# Reading a nanobody interface on a molybdopterin synthase subunit

The target is the sulfur carrier subunit of molybdopterin synthase from Trichuris, or possibly one domain of it.

Target sequence: MDVDASTEQSQIFVKLLFFASARELAHCSSVRLPISIQAAHRKLTGGELKAFIVERFPRLTSIAESCLLAVALNYVDTDDSVELYDGVEVALIPPISGG

Starting nanobody: QVQLQESGGGLVQAGGSLRLSCAASGNIGSNYLLGWYRQAPGKEREFVAGIGRRLTRYADSVKGRFTISRDNAKNTVYLQMNSLKPEDTAVYYCAALHFPEPSAYWGQGTQVTVSS

Numbering runs sequentially along each chain and follows no antibody scheme. The site combines a largely hydrophobic strand surface (Leu17, Phe19, Leu68, Ala70, Ala91, Ile93) with a loop bearing Leu73, Asn74 and Tyr75. Glu89, Asp77 and Asp80 add negative charge. All structures and binding outcomes here are computed, and none is measured.

## 1. R57K

Binder Arg57, in CDR2, rests on target Tyr75 and forms a salt bridge with Asp77. For R57K, binding is predicted to be higher, making this the current lead. Lysine keeps both contacts and adds target Leu68, so its slimmer side chain may fit better while supplying the same charge.

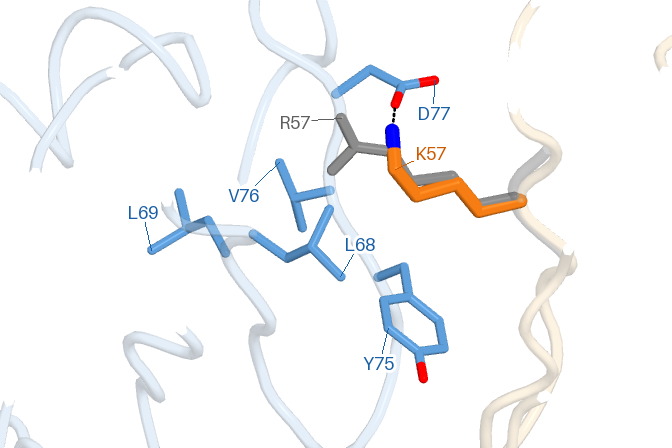
R57K near Leu68, Tyr75 and Asp77, with the old side chain gray, the new one orange and target residues blue. Each close-up shows one of several predicted models, with close polar atoms joined by dashes; some don't hold up in repeat predictions, and the text doesn't count them.

## 2. S30H and P100R

Binder Ser30 (CDR1) grazes target Leu73, and Pro100 (CDR3) lies against target Lys15. For this variant, modelled binding deteriorates, and the current lead stands. Histidine remains peripheral, arginine finds no stable partner, and binder Pro102 loses target Phe18. Removing proline may loosen CDR3, though neither mutation is tested alone.

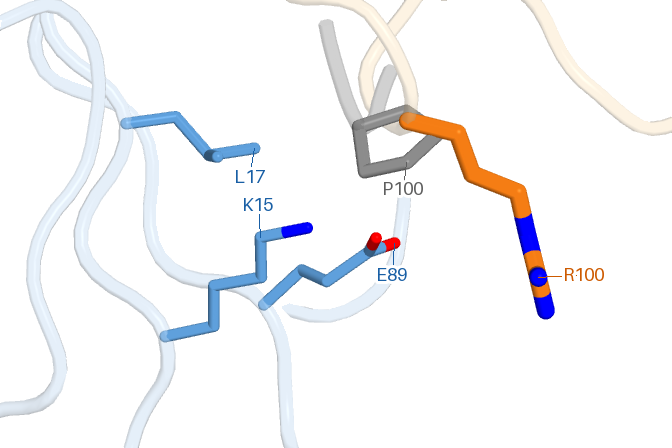
P100R with target Lys15, Leu17 and Glu89.

## 3. G35Q

Binder Gly35, at the end of CDR1, hardly reaches target Tyr75. The G35Q mutant shows diminished binding in the prediction and is dropped. Glutamine hydrogen-bonds to Tyr75, and binder Tyr37 gains target Ile96. However, Tyr75 loses its hydrogen bond to the binder's Leu34 backbone and its packing with Phe47, while binder Leu33 leaves target Asn74. The added side chain probably disturbs how the target loop sits.

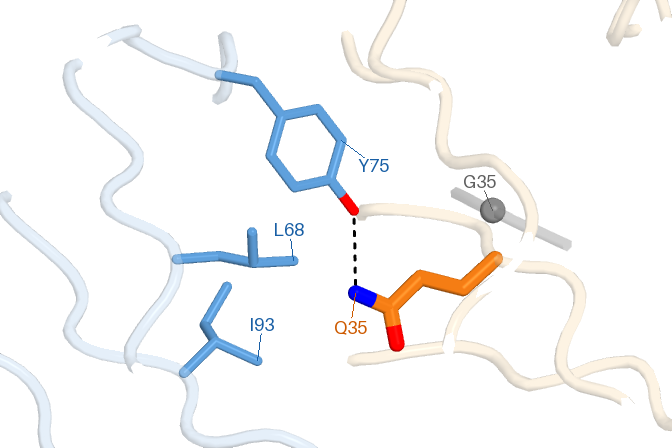
G35Q with target Leu68, Tyr75 and Ile93.

## 4. L34V and L97W

Binder Leu34 bonds through its backbone to target Tyr75, while Leu97 (CDR3) covers target Phe19 and Ile93. The pair seems to leave predicted affinity intact and is not adopted. Both replacements keep those contacts, although binder Pro102 loses target Phe18. Tryptophan's extra bulk apparently finds no new partner.

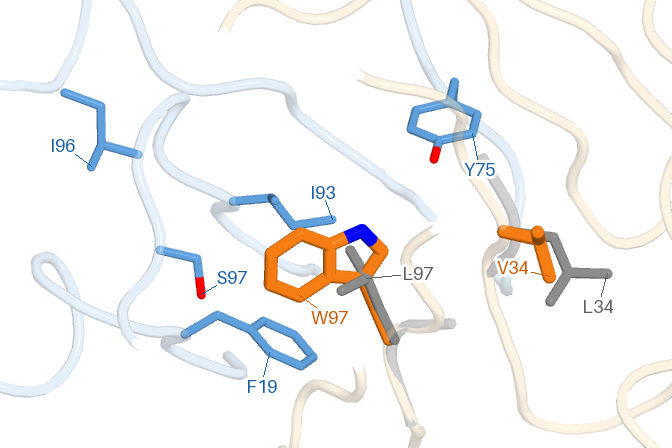
L97W and L34V with target Phe19, Tyr75 and Ile93.

## 5. N31F and F99Y

Binder Asn31 (CDR1) brushes target Leu73. Binder Phe99 (CDR3) nestles among target Leu17, Phe19, Leu73, Glu89 and Ala91. The thing to know about this pair is that it greatly weakens the computed interaction, so it is discarded. Phe31 stays marginal. Tyr99 hydrogen-bonds to Glu89 but loses Phe19 and Ala91, and target Tyr75 parts from binder Leu34 and Phe47. The hydroxyl may draw the ring out of its hydrophobic seat, though N31F could contribute.

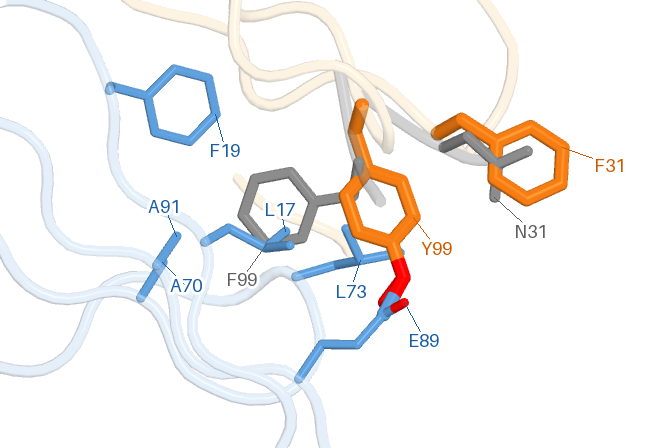
F99Y and N31F with target Leu17, Phe19, Leu73, Glu89 and Ala91.

## 6. L55R and P102V

Binder Leu55 (CDR2) meets target Asn74 through packing and a backbone hydrogen bond. Binder Pro102 touches target Leu17, Phe18, Phe19 and Ser29, with a backbone bond to Arg23. For this pair, predicted binding is higher, and both mutations enter the current lead. Arg55 retains Asn74 and adds a salt bridge to target Asp80, while Val102 gives up only Phe18. The new charge pair is a plausible cause, but the two effects cannot be separated.

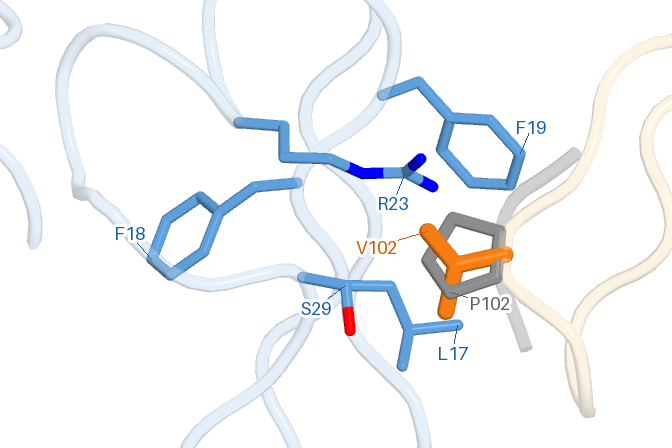
P102V with target Leu17, Phe18, Phe19, Arg23 and Ser29.

## 7. G50M

Binder Gly50, in CDR2, makes only glancing contact with target Tyr75. For the G50M variant, modelled binding deteriorates sharply, and the current lead stays. Methionine reaches target Leu68, but Tyr75 again loses binder Leu34 and Phe47. Glycine probably leaves room that the tyrosine needs.

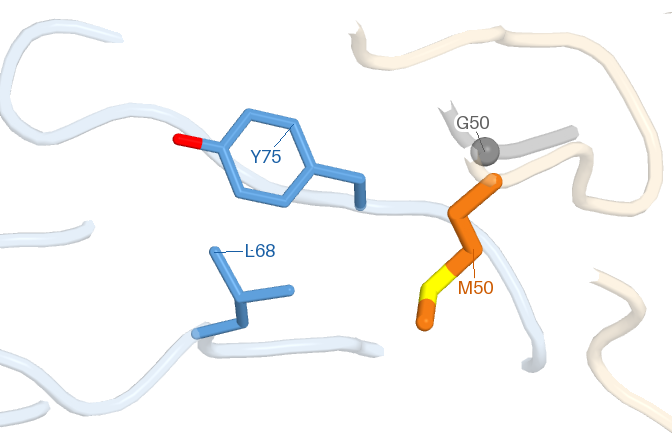
G50M with target Leu68 and Tyr75.

## 8. L33Y and F99S

Binder Leu33 (CDR1) leans on target Leu73 and Tyr75, and Phe99 occupies its hydrophobic seat. This mutant's predicted binding is greatly diminished, so it is set aside. Tyr33 spreads onto target Phe19, Ala70, Ala91 and Ile93, whereas Ser99 makes only a hydrogen bond to Glu89. Binder Phe47 shifts to target Pro95, and the backbone bonds from binder Leu34 and Arg53 to target Tyr75 and Asn74 break. The extra packing apparently cannot offset a missing ring and a disturbed loop.

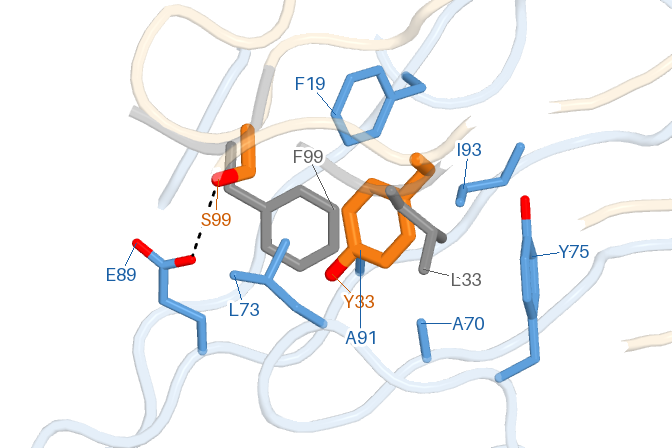
L33Y and F99S with target Phe19, Leu73, Tyr75, Glu89 and Ile93.

## 9. Y32F and R54N

Binder Tyr32 (CDR1) skims target Leu73, and Arg54 (CDR2) bonds through its backbone to target Asn74. These mutations seem to leave computed affinity about where it was, and neither is kept. Phe32 remains peripheral, while Asn54 preserves the backbone bond and adds another hydrogen bond to Asn74. An exposed hydrogen bond often gains little because it replaces one with water.

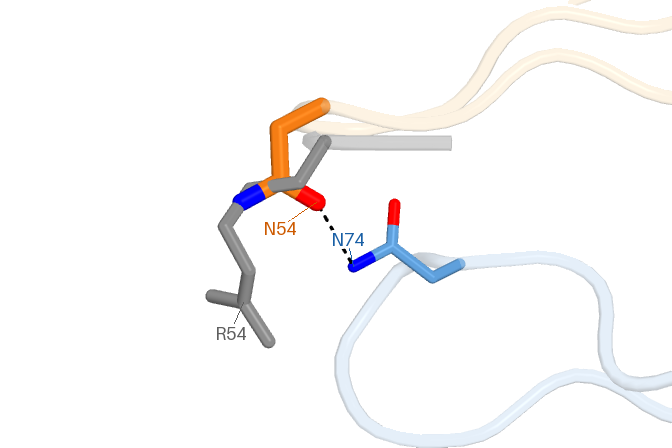
R54N with target Asn74.

## 10. G50P and I51F

Binder Gly50 and Ile51 both scarcely contact target Tyr75. Together, the mutations severely weaken the predicted interaction and are dropped. Pro50 presses on target Leu68 and Tyr75, while Phe51 stays marginal. Binder Arg55 gains target Asp77 and the Tyr75 backbone, but binder Leu34 and Phe47 lose Tyr75, and Arg53 loses its bond to target Asn74. The resemblance to G50M suggests crowding at position 50.

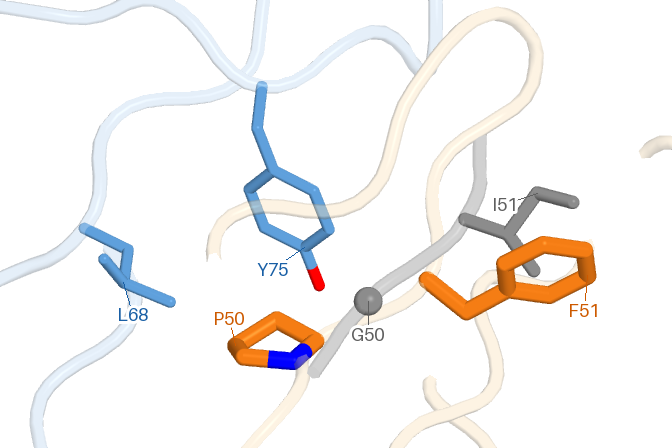
G50P and I51F with target Leu68 and Tyr75.

## 11. L34V and L97F

Binder Leu34 holds target Tyr75 by a backbone bond, and Leu97 lies over target Phe19 and Ile93. For this pair, binding is expected to be higher, and it becomes the current lead. The partners are unchanged, so contacts alone do not explain the gain. Phenylalanine may fill the patch better than leucine or tryptophan. Trial 4 also contains L34V, but its different background prevents a clean comparison.

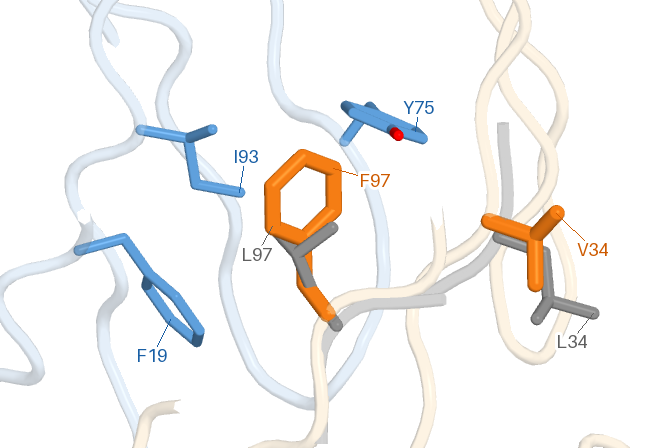
L97F and L34V with target Phe19, Tyr75 and Ile93.

## 12. L33M and F97A

Binder Leu33 contacts target Leu73, Asn74 and Tyr75, while Phe97 covers target Phe19 and Ile93. For this variant, predicted binding deteriorates, and the current lead holds. Methionine adds target Ala70, but alanine loses Ile93, and binder Val34 loses its bond to Tyr75. Shrinking residue 97 likely leaves a gap, although L33M may share responsibility.

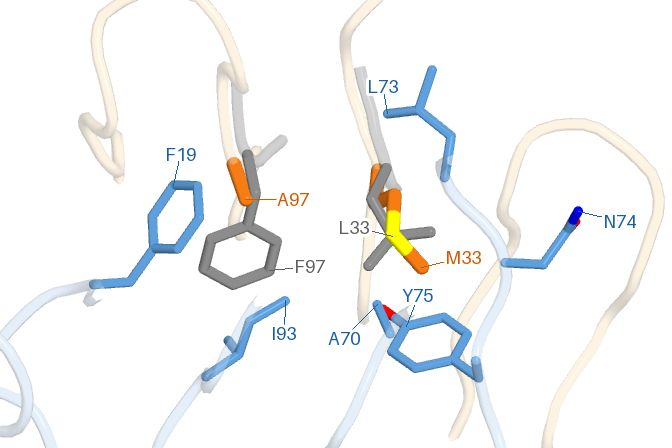
L33M and F97A with target Phe19, Ala70, Leu73, Tyr75 and Ile93.

## 13. R53L and R54V

Binder Arg53 lies against target Leu73 and pairs with it backbone to backbone. The backbones of Arg53 and Arg54 also bond to target Asn74. This mutant shows preserved binding in the model and is not carried forward. All these contacts survive, suggesting that the main chain matters more here than either positive charge.

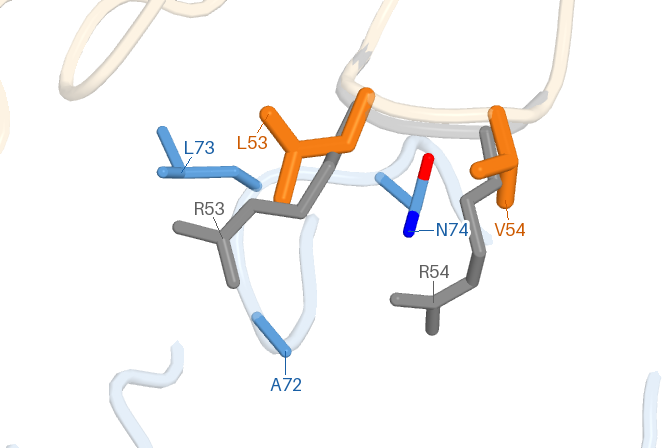
R53L and R54V with target Ala72, Leu73 and Asn74.

## 14. L33R

Binder Leu33 sits against target Leu73, Asn74 and Tyr75. L33R seems to diminish predicted affinity greatly and is discarded. Arginine keeps Leu73 and bonds to its backbone, but leaves the other two. Binder Arg55 trades its bond to Asn74 for one to the Tyr75 backbone, Phe99 gains target Ala70, and Val34 loses Tyr75. A long, charged side chain probably suits this nonpolar spot poorly.

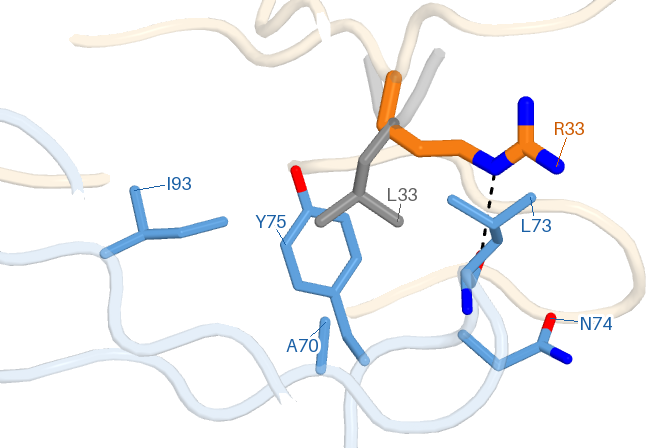
L33R with target Ala70, Leu73, Asn74 and Tyr75.

## 15. K57Q and F99W

Binder Lys57 touches target Tyr75 and pairs with Asp77, while Phe99 sits on the strand surface. These mutations markedly weaken the computed interaction, so the current lead remains. Gln57 exchanges the salt bridge for a hydrogen bond to target Asp80, and binder Asp60 now lies near the like-charged Asp77. Trp99 adds target Ala70 and a hydrogen bond to Glu89. Binder Tyr37 gains target Leu68 and Tyr75, but Val34 loses its bond. Lost charge pairing and an oversized ring could both be responsible.

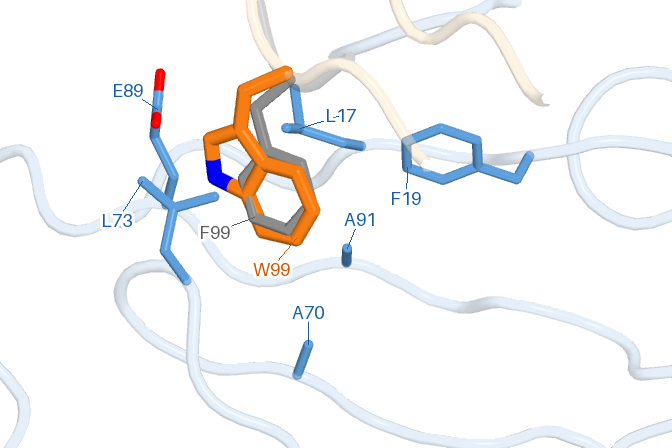
F99W with target Leu17, Phe19, Ala70, Leu73, Glu89 and Ala91.

## 16. V102W

Binder Val102 fits against target Leu17, Phe19 and Ser29. For V102W, predicted binding is much lower, and the mutation is dropped. Tryptophan has a backbone bond to target Arg23 but packs only against Leu17. It is probably too large for a spot that accepts proline or valine.

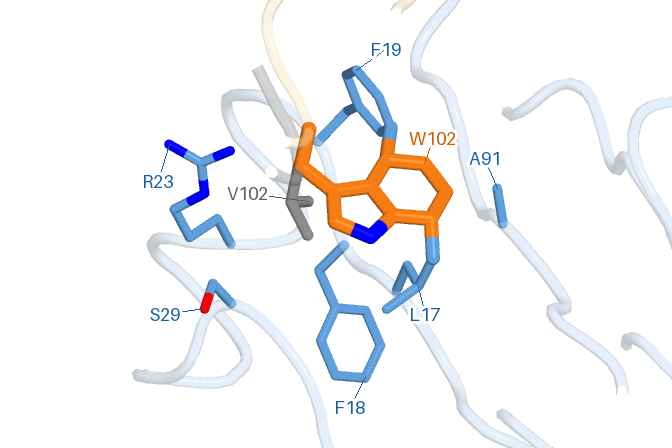
V102W with target Leu17, Phe19, Arg23 and Ser29.

## What the predictions favor

The best design comes from trial 11 and carries L34V, L55R, R57K, L97F and P102V. It is predicted to bind far better than the start, with a confidently modelled interface.

Final nanobody: QVQLQESGGGLVQAGGSLRLSCAASGNIGSNYLVGWYRQAPGKEREFVAGIGRRRTKYADSVKGRFTISRDNAKNTVYLQMNSLKPEDTAVYYCAAFHFPEVSAYWGQGTQVTVSS

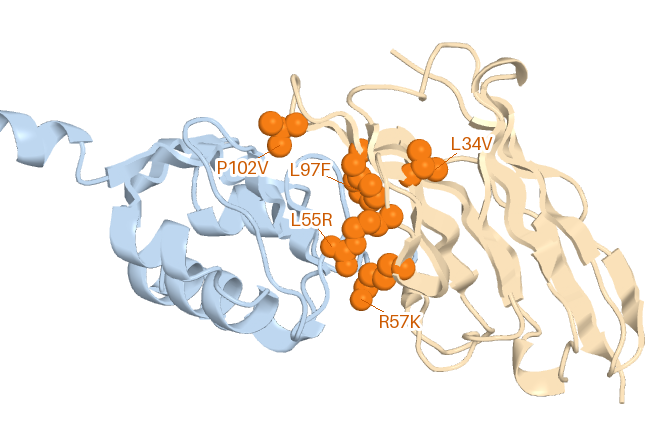
The final complex, with the target pale blue, the binder pale orange and mutated side chains as orange spheres.

On the target's strands, the predictions favor well-fitted hydrophobic side chains: phenylalanine at binder positions 97 and 99, and a compact residue at 102. Every replacement of Phe99 hydrogen-bonds to target Glu89 yet belongs to a much poorer design, though each comes with a second mutation.

At the target's Leu73 to Tyr75 loop, they favor binder Leu33 and Phe47, glycines at 35 and 50, and backbone hydrogen bonds from positions 34 and 53 to 55. The side chains at 53 and 54 can vary. Positive charges at binder positions 55 and 57 complement target Asp80 and Asp77.

The models argue against charge at 33, bulk at 102, and crowding target Tyr75. Every variant that loses the bond between Tyr75 and the binder's residue 34 backbone is predicted to bind worse, whatever contacts it gains.